Nanobody mutants against a phage head-closure protein

The starting design is a 123-residue nanobody (VHH) that rests all three CDR loops on a surface, made mostly of strands, of a head-closure protein from unclassified Caudoviricetes. All structures and binding effects here are computed, not measured in a laboratory.

Target, possibly one domain of the protein: MASIAKAAFDRAAKNINRVLGDSFTYTRYSDDSETPDIMITINRNKKVNDNFGNLIGYRNEASILKADLTDRPDPRDTFVNAEGQRWRVGEVTIENISKWYVDVQEV

Starting nanobody: QVQLQESGGGLVQPGGSLRLSCAASGFEFDLFGMNWVRQAPGEGREWVSSIRQSGSKKYYADSVKGRFTIARDNVKNTLYLLMDSLKSDDTAVYYCARSKGPLRGDLDALDSWGQGTQVTVSS

Predicted starting complex, target first:
């Protein structure tokens, strides 16, 4: 019962990310390894506020399924799609049981 | 703006060696794969070699394996091609090119090119 329910939830999360994301090849800087066909969703211009709630800027955030990228994203990793849109990974900003959320910058 | 400038070409006898350099500027060099491509007189362009971002993974056309070595210096933003055991068939203009997407050995996957440097292997 629990394993069947978990499998259904995992399948649904994978399907949603596949629909909402774009397909990229992820390259790990430390060893130049590539992971093709990773679905990555990019939230451009996410608001950044200071401790007083004032808007101080914007940043781009990418979300990546841990099922697609098991090891933690590191700075200088990159990902690029077939159209040549390339992104540099910064720091992991949020991590939950299924996803990495990372700062990214288009290069 | 992206700039790639090759140097180190010249005239050499068969069996000789040359080192080509490509100075890169206008982009973050260590975030891109880099490539060498050559064009012999009267022929199309031929992919020669590729190197990934950190320099750990290198790829060569069968025609140059064992004779050519690609390398990069990410501190100096410079790409190299060390060419040994040169043959007359290696005579070509050699171009440095930046990868647009994943490294595929495909000329359509390259988005920025240098002006080229002439290598002539002649007895």
């Amino acid at each position: 019962m629990a394993s069947i329910a978990k499998a259904a939830f995992d399948r649904a999360a994978k399907n949603i990310n596949r629909v909402l994301g774009d397909s990229f090849t992820y390259t790990r800087y430390s060893d130049d390894s590539e992971t093709p066909d990773i679905m990555i969703t990019i939230n451009r211009n996410k608001k950044v506020n200071d401790n007083f709630g004032n808007l101080i800027g914007y940043r781009n955030e990418a979300s990546i399924l841990k099922a697609d990228l098991t090891d933690r994203p590191d700075p200088r990793d990159t990902f690029v799609n077939a159209e040549g849109q390339r992104w540099r990974v910064g720091e992991v900003t949020i991590e939950n049981i299924s996803k990495w959320y990372v700062d990214v910058q288009e290069v | 703006q992206v700039q790639l400038q090759e140097s180190g070409g010249g005239l050499v006898q068969p069996g000789g060696s040359l080192r080509l350099s490509c100075a890169a500027s206008g982009f973050e060099f260590d975030l891109f794969g880099m490539n060498w491509v050559r064009q012999a007189p009267g022929e199309g362009r031929e992919w020669v070699s590729s190197i990934r971002q950190s320099g750990s993974k290198k790829y060569y056309a069968d025609s140059v394996k064992g004779r050519f070595t690609i390398a990069r210096d990410n501190v100096k933003n410079t790409l190299y091609l060390l060419m040994d055991s040169l043959k007359s068939d290696d005579t070509a203009v050699y171009y440095c090119a930046r990868s647009k997407g994943p490294l595929r050995g495909d000329l359509d996957a390259l988005d920025s090119w240098g002006q080229g440097t002439q290598v002539t292997v002649s007895s």

Numbering is sequential along each chain and follows no antibody scheme. In CDR1, E28 and D30 form salt bridges with target R88 and R76, L31 lies against target T78, R88 and V107, and F32 covers target R86. CDR2 gathers around target D32 and Y29, while CDR3 reaches target T25, V80, G84 and R86. Each mutant changes the nanobody and is compared with the template, the best design so far.

Q53 touches target T27 and Y29 and hydrogen-bonds to D32 and T78, while K57 lies against target D32 and bonds to it through the backbone. What do Q53->L and K57->H do together?

Prediction: They are expected to weaken binding. The mutant cannot be placed reliably, so its contacts are unknown. Leucine cannot make glutamine's side-chain bond to T78, but either mutation could be responsible.

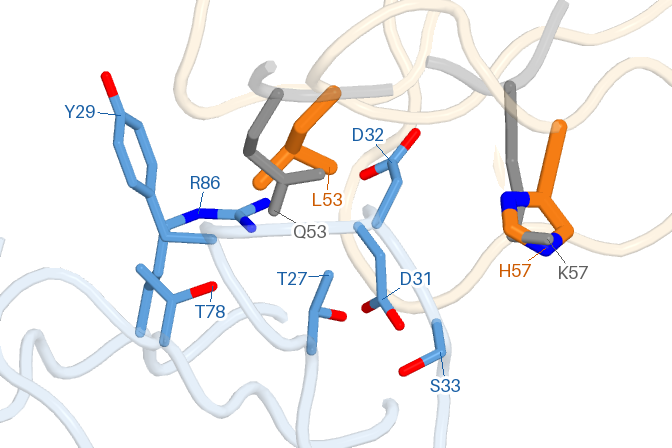
Q53->L and K57->H near target T27, Y29, D32 and T78, with old side chains gray, new ones orange and target residues blue. Here and below, any dashes link polar atoms that lie close in one sampled model; only those that persist from model to model count as bonds in the text.

The backbone of G55 bonds to target D32, and G101 only grazes target V80 and R86. How does a mutant with G55->K and G101->Y fare?

Prediction: It comes out behind, with no dependable model of the complex. Glycine allows tight turns and close approach, so a large side chain at either site may distort its loop.

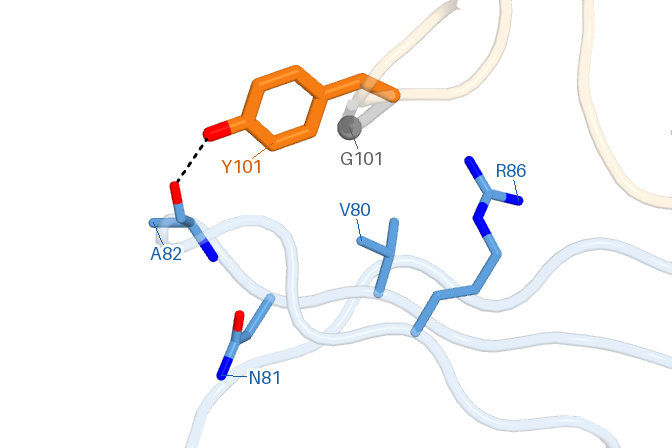
G101->Y beside target V80, N81, A82 and R86.

D30 pairs with target R76, and P102 rests on target T25 and V80. What follows from D30->E with P102->S?

Prediction: Computed binding is about unchanged, and the template stays. E30 keeps the salt bridge, while S102 only brushes target T25, E34 and V80. Either acid seems to serve at 30, and the proline's packing appears dispensable.

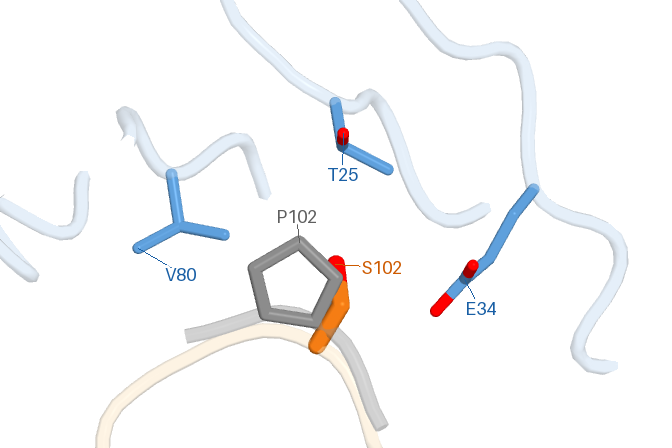
P102->S beside target T25, E34 and V80.

K57 meets target D32 through both packing and a backbone hydrogen bond. What does K57->S do alone?

Prediction: Computed binding goes down sharply, and the binding pose becomes uncertain. Serine has the same backbone groups, so the loss probably reflects lysine's reach and its positive charge beside the acidic D32.

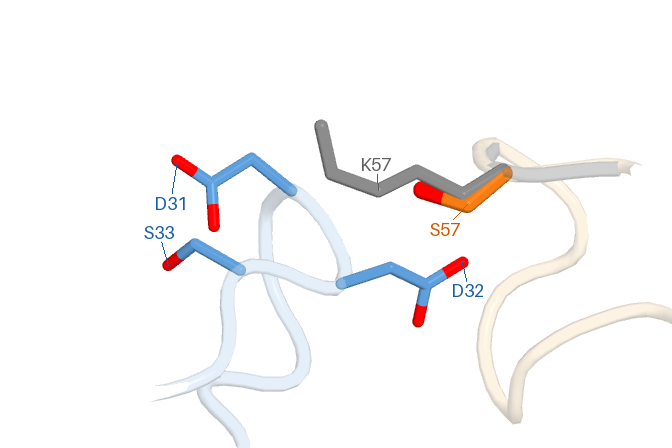
K57->S laid onto the template's pose, near target D31, D32 and S33.

E28 forms a salt bridge with target R88, and K100 touches target G84 while its backbone bonds to R86. What is the effect of E28->L with K100->E?

Prediction: Affinity is predicted to fall, and no clear pose emerges. Leucine cannot form the salt bridge, and glutamate reverses the charge at 100. Either change could account for the result.

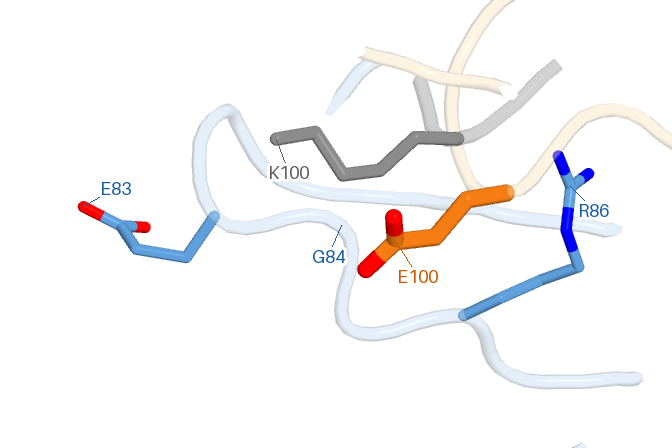
K100->E near target E83, G84 and R86.

G55 bonds to target D32, and P102 sits against target T25 and V80. What if G55->K is paired with P102->H?

Prediction: This pair is expected to weaken binding, and its contacts cannot be read with confidence. Both mutants containing K55 have lost ground, which casts suspicion on the lysine without clearing the histidine.

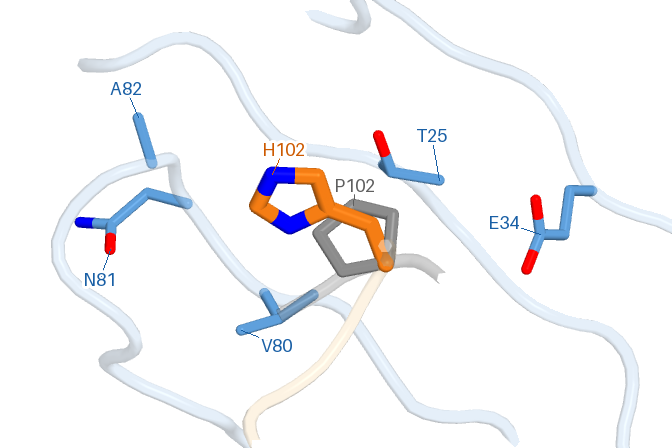
P102->H among target T25, E34, V80, N81 and A82.

Q53 lies against target T27 and Y29 and bonds to D32 and T78. How does Q53->F compare?

Prediction: It comes out behind, without a trustworthy pose. Like leucine, phenylalanine has no polar tip for T78, which suggests that hydrophobic packing cannot replace glutamine here.

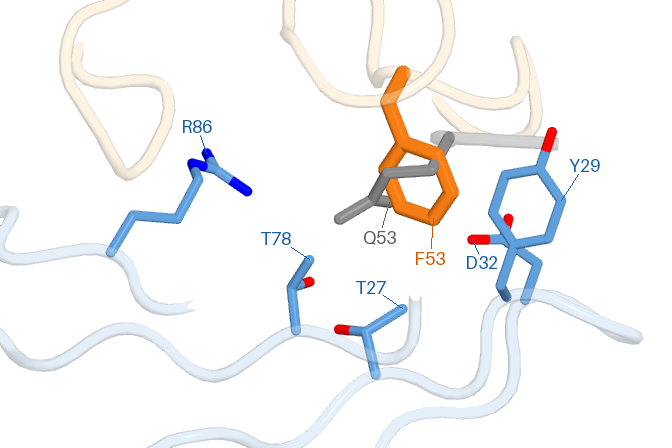
Q53->F near target T27, Y29, D32 and T78.

E28 pairs with target R88, and F32 lies on target R86. What happens with E28->L and F32->R?

Prediction: Computed binding goes down, and the nanobody's placement is unclear. The pair removes an acid and adds a positive charge beside target arginines, a plausible electrostatic penalty, though neither mutation is tested alone.

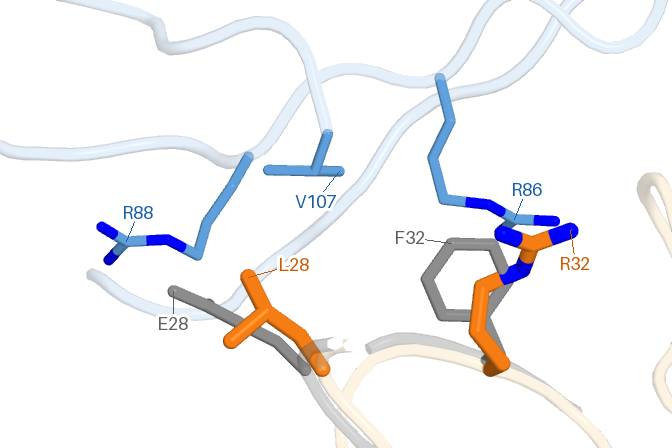
F32->R and E28->L near target R86, R88 and V107.

P102 contacts target T25 and V80, while L103 hardly reaches target E34. Where do P102->A and L103->D leave the design?

Prediction: Affinity is predicted to rise, and this mutant becomes the template. A102 keeps the contact with T25, and D103 has no lasting target partner. Nanobody R104 gains a salt bridge with target E34, while Q53 and S54 stop packing against target Y29. A shift in CDR3 that brings R104 into play may explain the gain, but neither mutation can take sole credit.

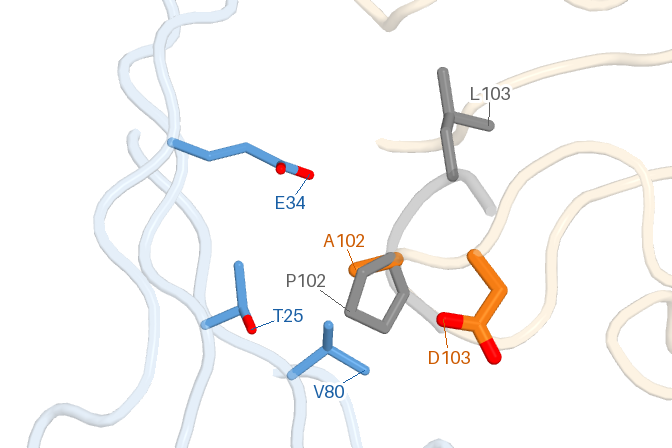
P102->A and L103->D near target T25, E34 and V80.

R52 now hydrogen-bonds to target T27 and the backbone of D32, lies against D32 and E34, and forms a salt bridge with E34. G55 bonds to target D32. What do R52->M and G55->N do?

Prediction: They are expected to strengthen binding greatly, and both enter the template. M52 keeps the packing against D32 and E34 without the polar bonds. N55 makes no consistent contact, and nanobody S56 loses its backbone bond to D32. These losses do not explain the gain. Perhaps methionine fits more easily than arginine once R104 also pairs with E34.

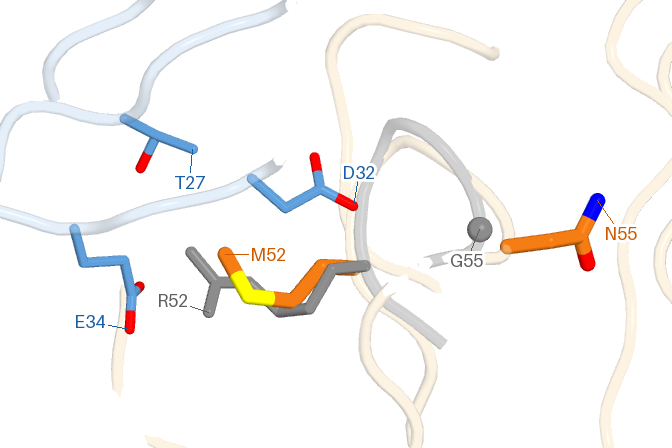
R52->M and G55->N near target T27, D32 and E34.

In this template, Q53 bonds to target D32 and T78, and R104 pairs with target E34. How do Q53->Y and R104->E fare?

Prediction: The mutant comes out far behind, and its pose is unresolved. Glutamate at 104 would face a like charge in E34, and tyrosine may fit position 53 as poorly as phenylalanine seems to. Their shares cannot be separated.

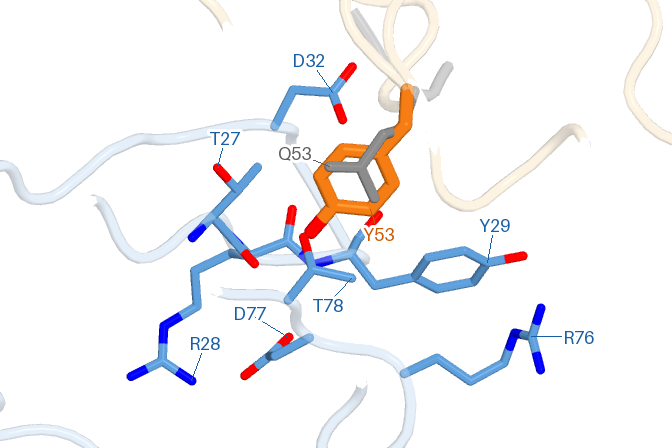
Q53->Y laid onto the template's pose, near target T27, Y29, D32, R76 and T78.

N55 has no regular partner on the target. What does N55->G do?

Prediction: Computed binding goes up, making this the template. The backbone of G55 bonds to target D32 again, Q53 and S54 regain their packing against target Y29, and S54 bonds to the Y29 backbone. Glycine probably lets CDR2 settle closer. The design now differs from the template that introduced A102 and D103 only by R52->M, so the large predicted gain belongs to methionine.

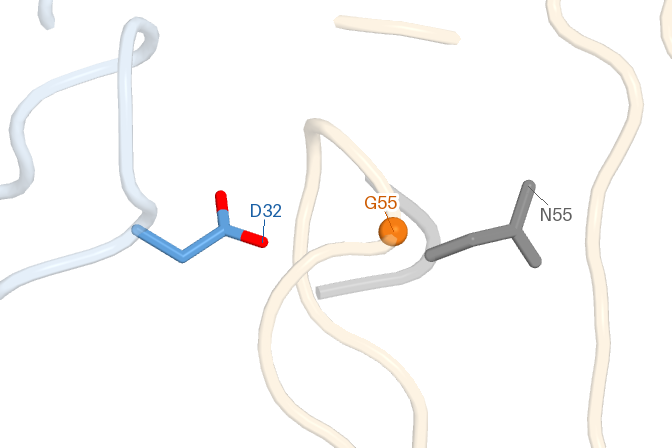
N55->G beside target D32.

F32 now rests against both R86 and V107 of the target. What is the effect of F32->L?

Prediction: Affinity is predicted to fall steeply. L32 touches R86 but no longer V107, and a new backbone bond from nanobody S99 to R86 does not compensate. A flat aromatic ring probably covers the arginine and reaches the valine better than a short, branched chain.

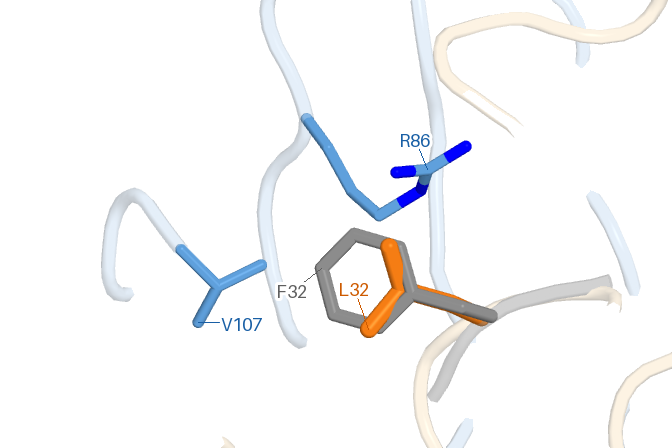
F32->L beside target R86 and V107.

S99 only skims target R86, and A102 touches target T25. What comes of S99->T with A102->P?

Prediction: Computed binding holds about level, so neither mutation is kept. T99 still makes little contact with R86, and P102 lies against target V80, N81 and A82 in place of T25. Position 102 seems to accept several small residues, hinting that L103->D matters more in the earlier pair.

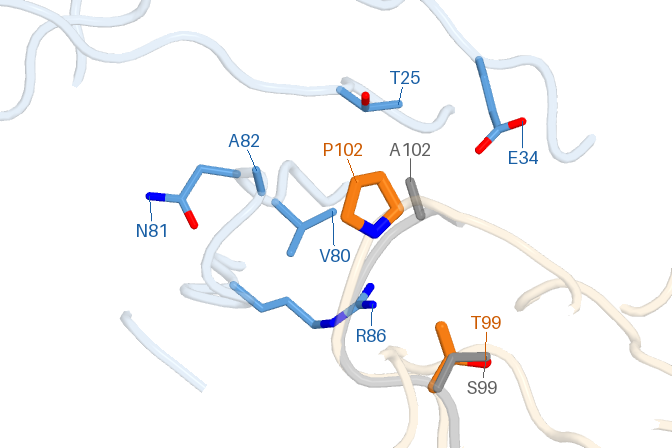
A102->P and S99->T near target T25, V80, N81, A82 and R86.

With F32 spanning target R86 and V107, how does F32->M compare?

Prediction: It is expected to weaken binding. M32 keeps R86 but misses V107, and nanobody D30 loses a contact with target Y29. As with leucine, hydrophobicity alone seems an incomplete substitute for the ring.

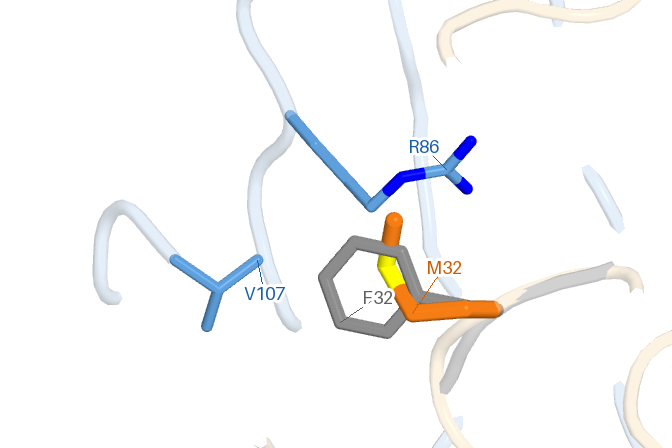
F32->M beside target R86 and V107.

M52 lies against target D32 and E34, while K100 touches target G84 and bonds through its backbone to R86. What do M52->R and K100->L do?

Prediction: Computed binding goes far down, and no reliable pose remains. The result fits the earlier preference for methionine at 52, although losing the lysine at 100 may also contribute.

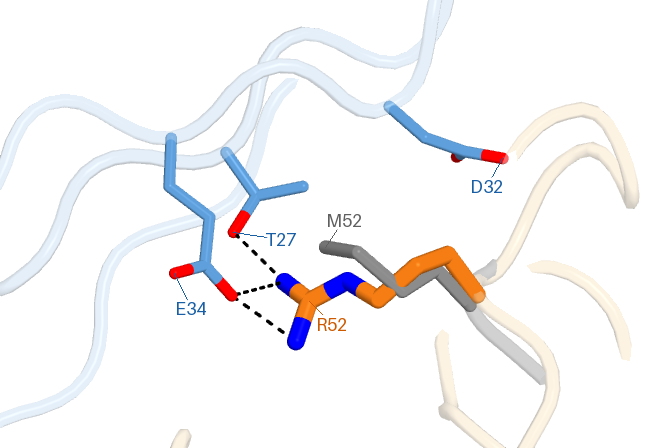
M52->R near target T27, D32 and E34.

The best design overall carries R52->M, P102->A and L103->D. It comes out far ahead of the start in the prediction, and its interface is modelled with confidence.

Final nanobody: QVQLQESGGGLVQPGGSLRLSCAASGFEFDLFGMNWVRQAPGEGREWVSSIMQSGSKKYYADSVKGRFTIARDNVKNTLYLLMDSLKSDDTAVYYCARSKGADRGDLDALDSWGQGTQVTVSS

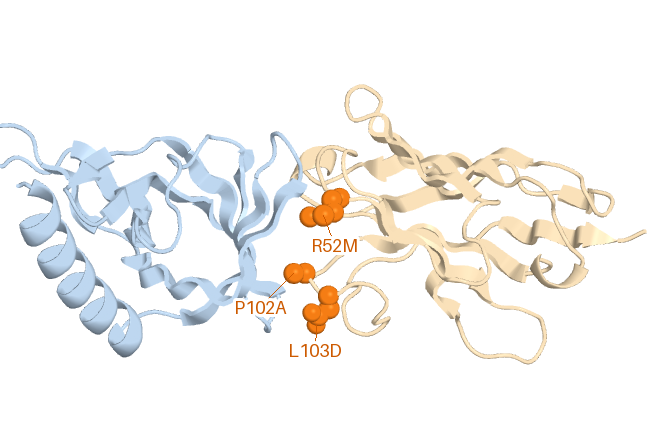
The final complex, with the target pale blue, the nanobody pale orange and the side chains that differ from the start as orange spheres.

The predictions favor a binder that serves two oppositely charged patches. Against the target's basic patch of R76, R86 and R88, they favor acids at nanobody positions 28 and 30, with either aspartate or glutamate at 30, and L31 packed alongside. Position 32 does best with phenylalanine across target R86 and V107, since leucine and methionine both lower predicted affinity.

Against the acidic patch of target D32 and E34, they favor methionine over arginine at 52, glutamine at 53 to bond with target T78, glycine at 55 and lysine at 57. The CDR2 backbone bonds to D32, while S54 and framework N74 hold target Y29. In CDR3, the favored loop keeps K100, has a small residue at 102 and aspartate at 103, and lets R104 pair with target E34.

The clearest things to avoid are losing the ring at 32, a bulky hydrophobic residue at 53, replacing glycine at 55 and shortening the lysine at 57. Removing or reversing the charges at 28, 100 and 104 also looks unfavorable in the predictions, though that evidence comes only from paired mutations.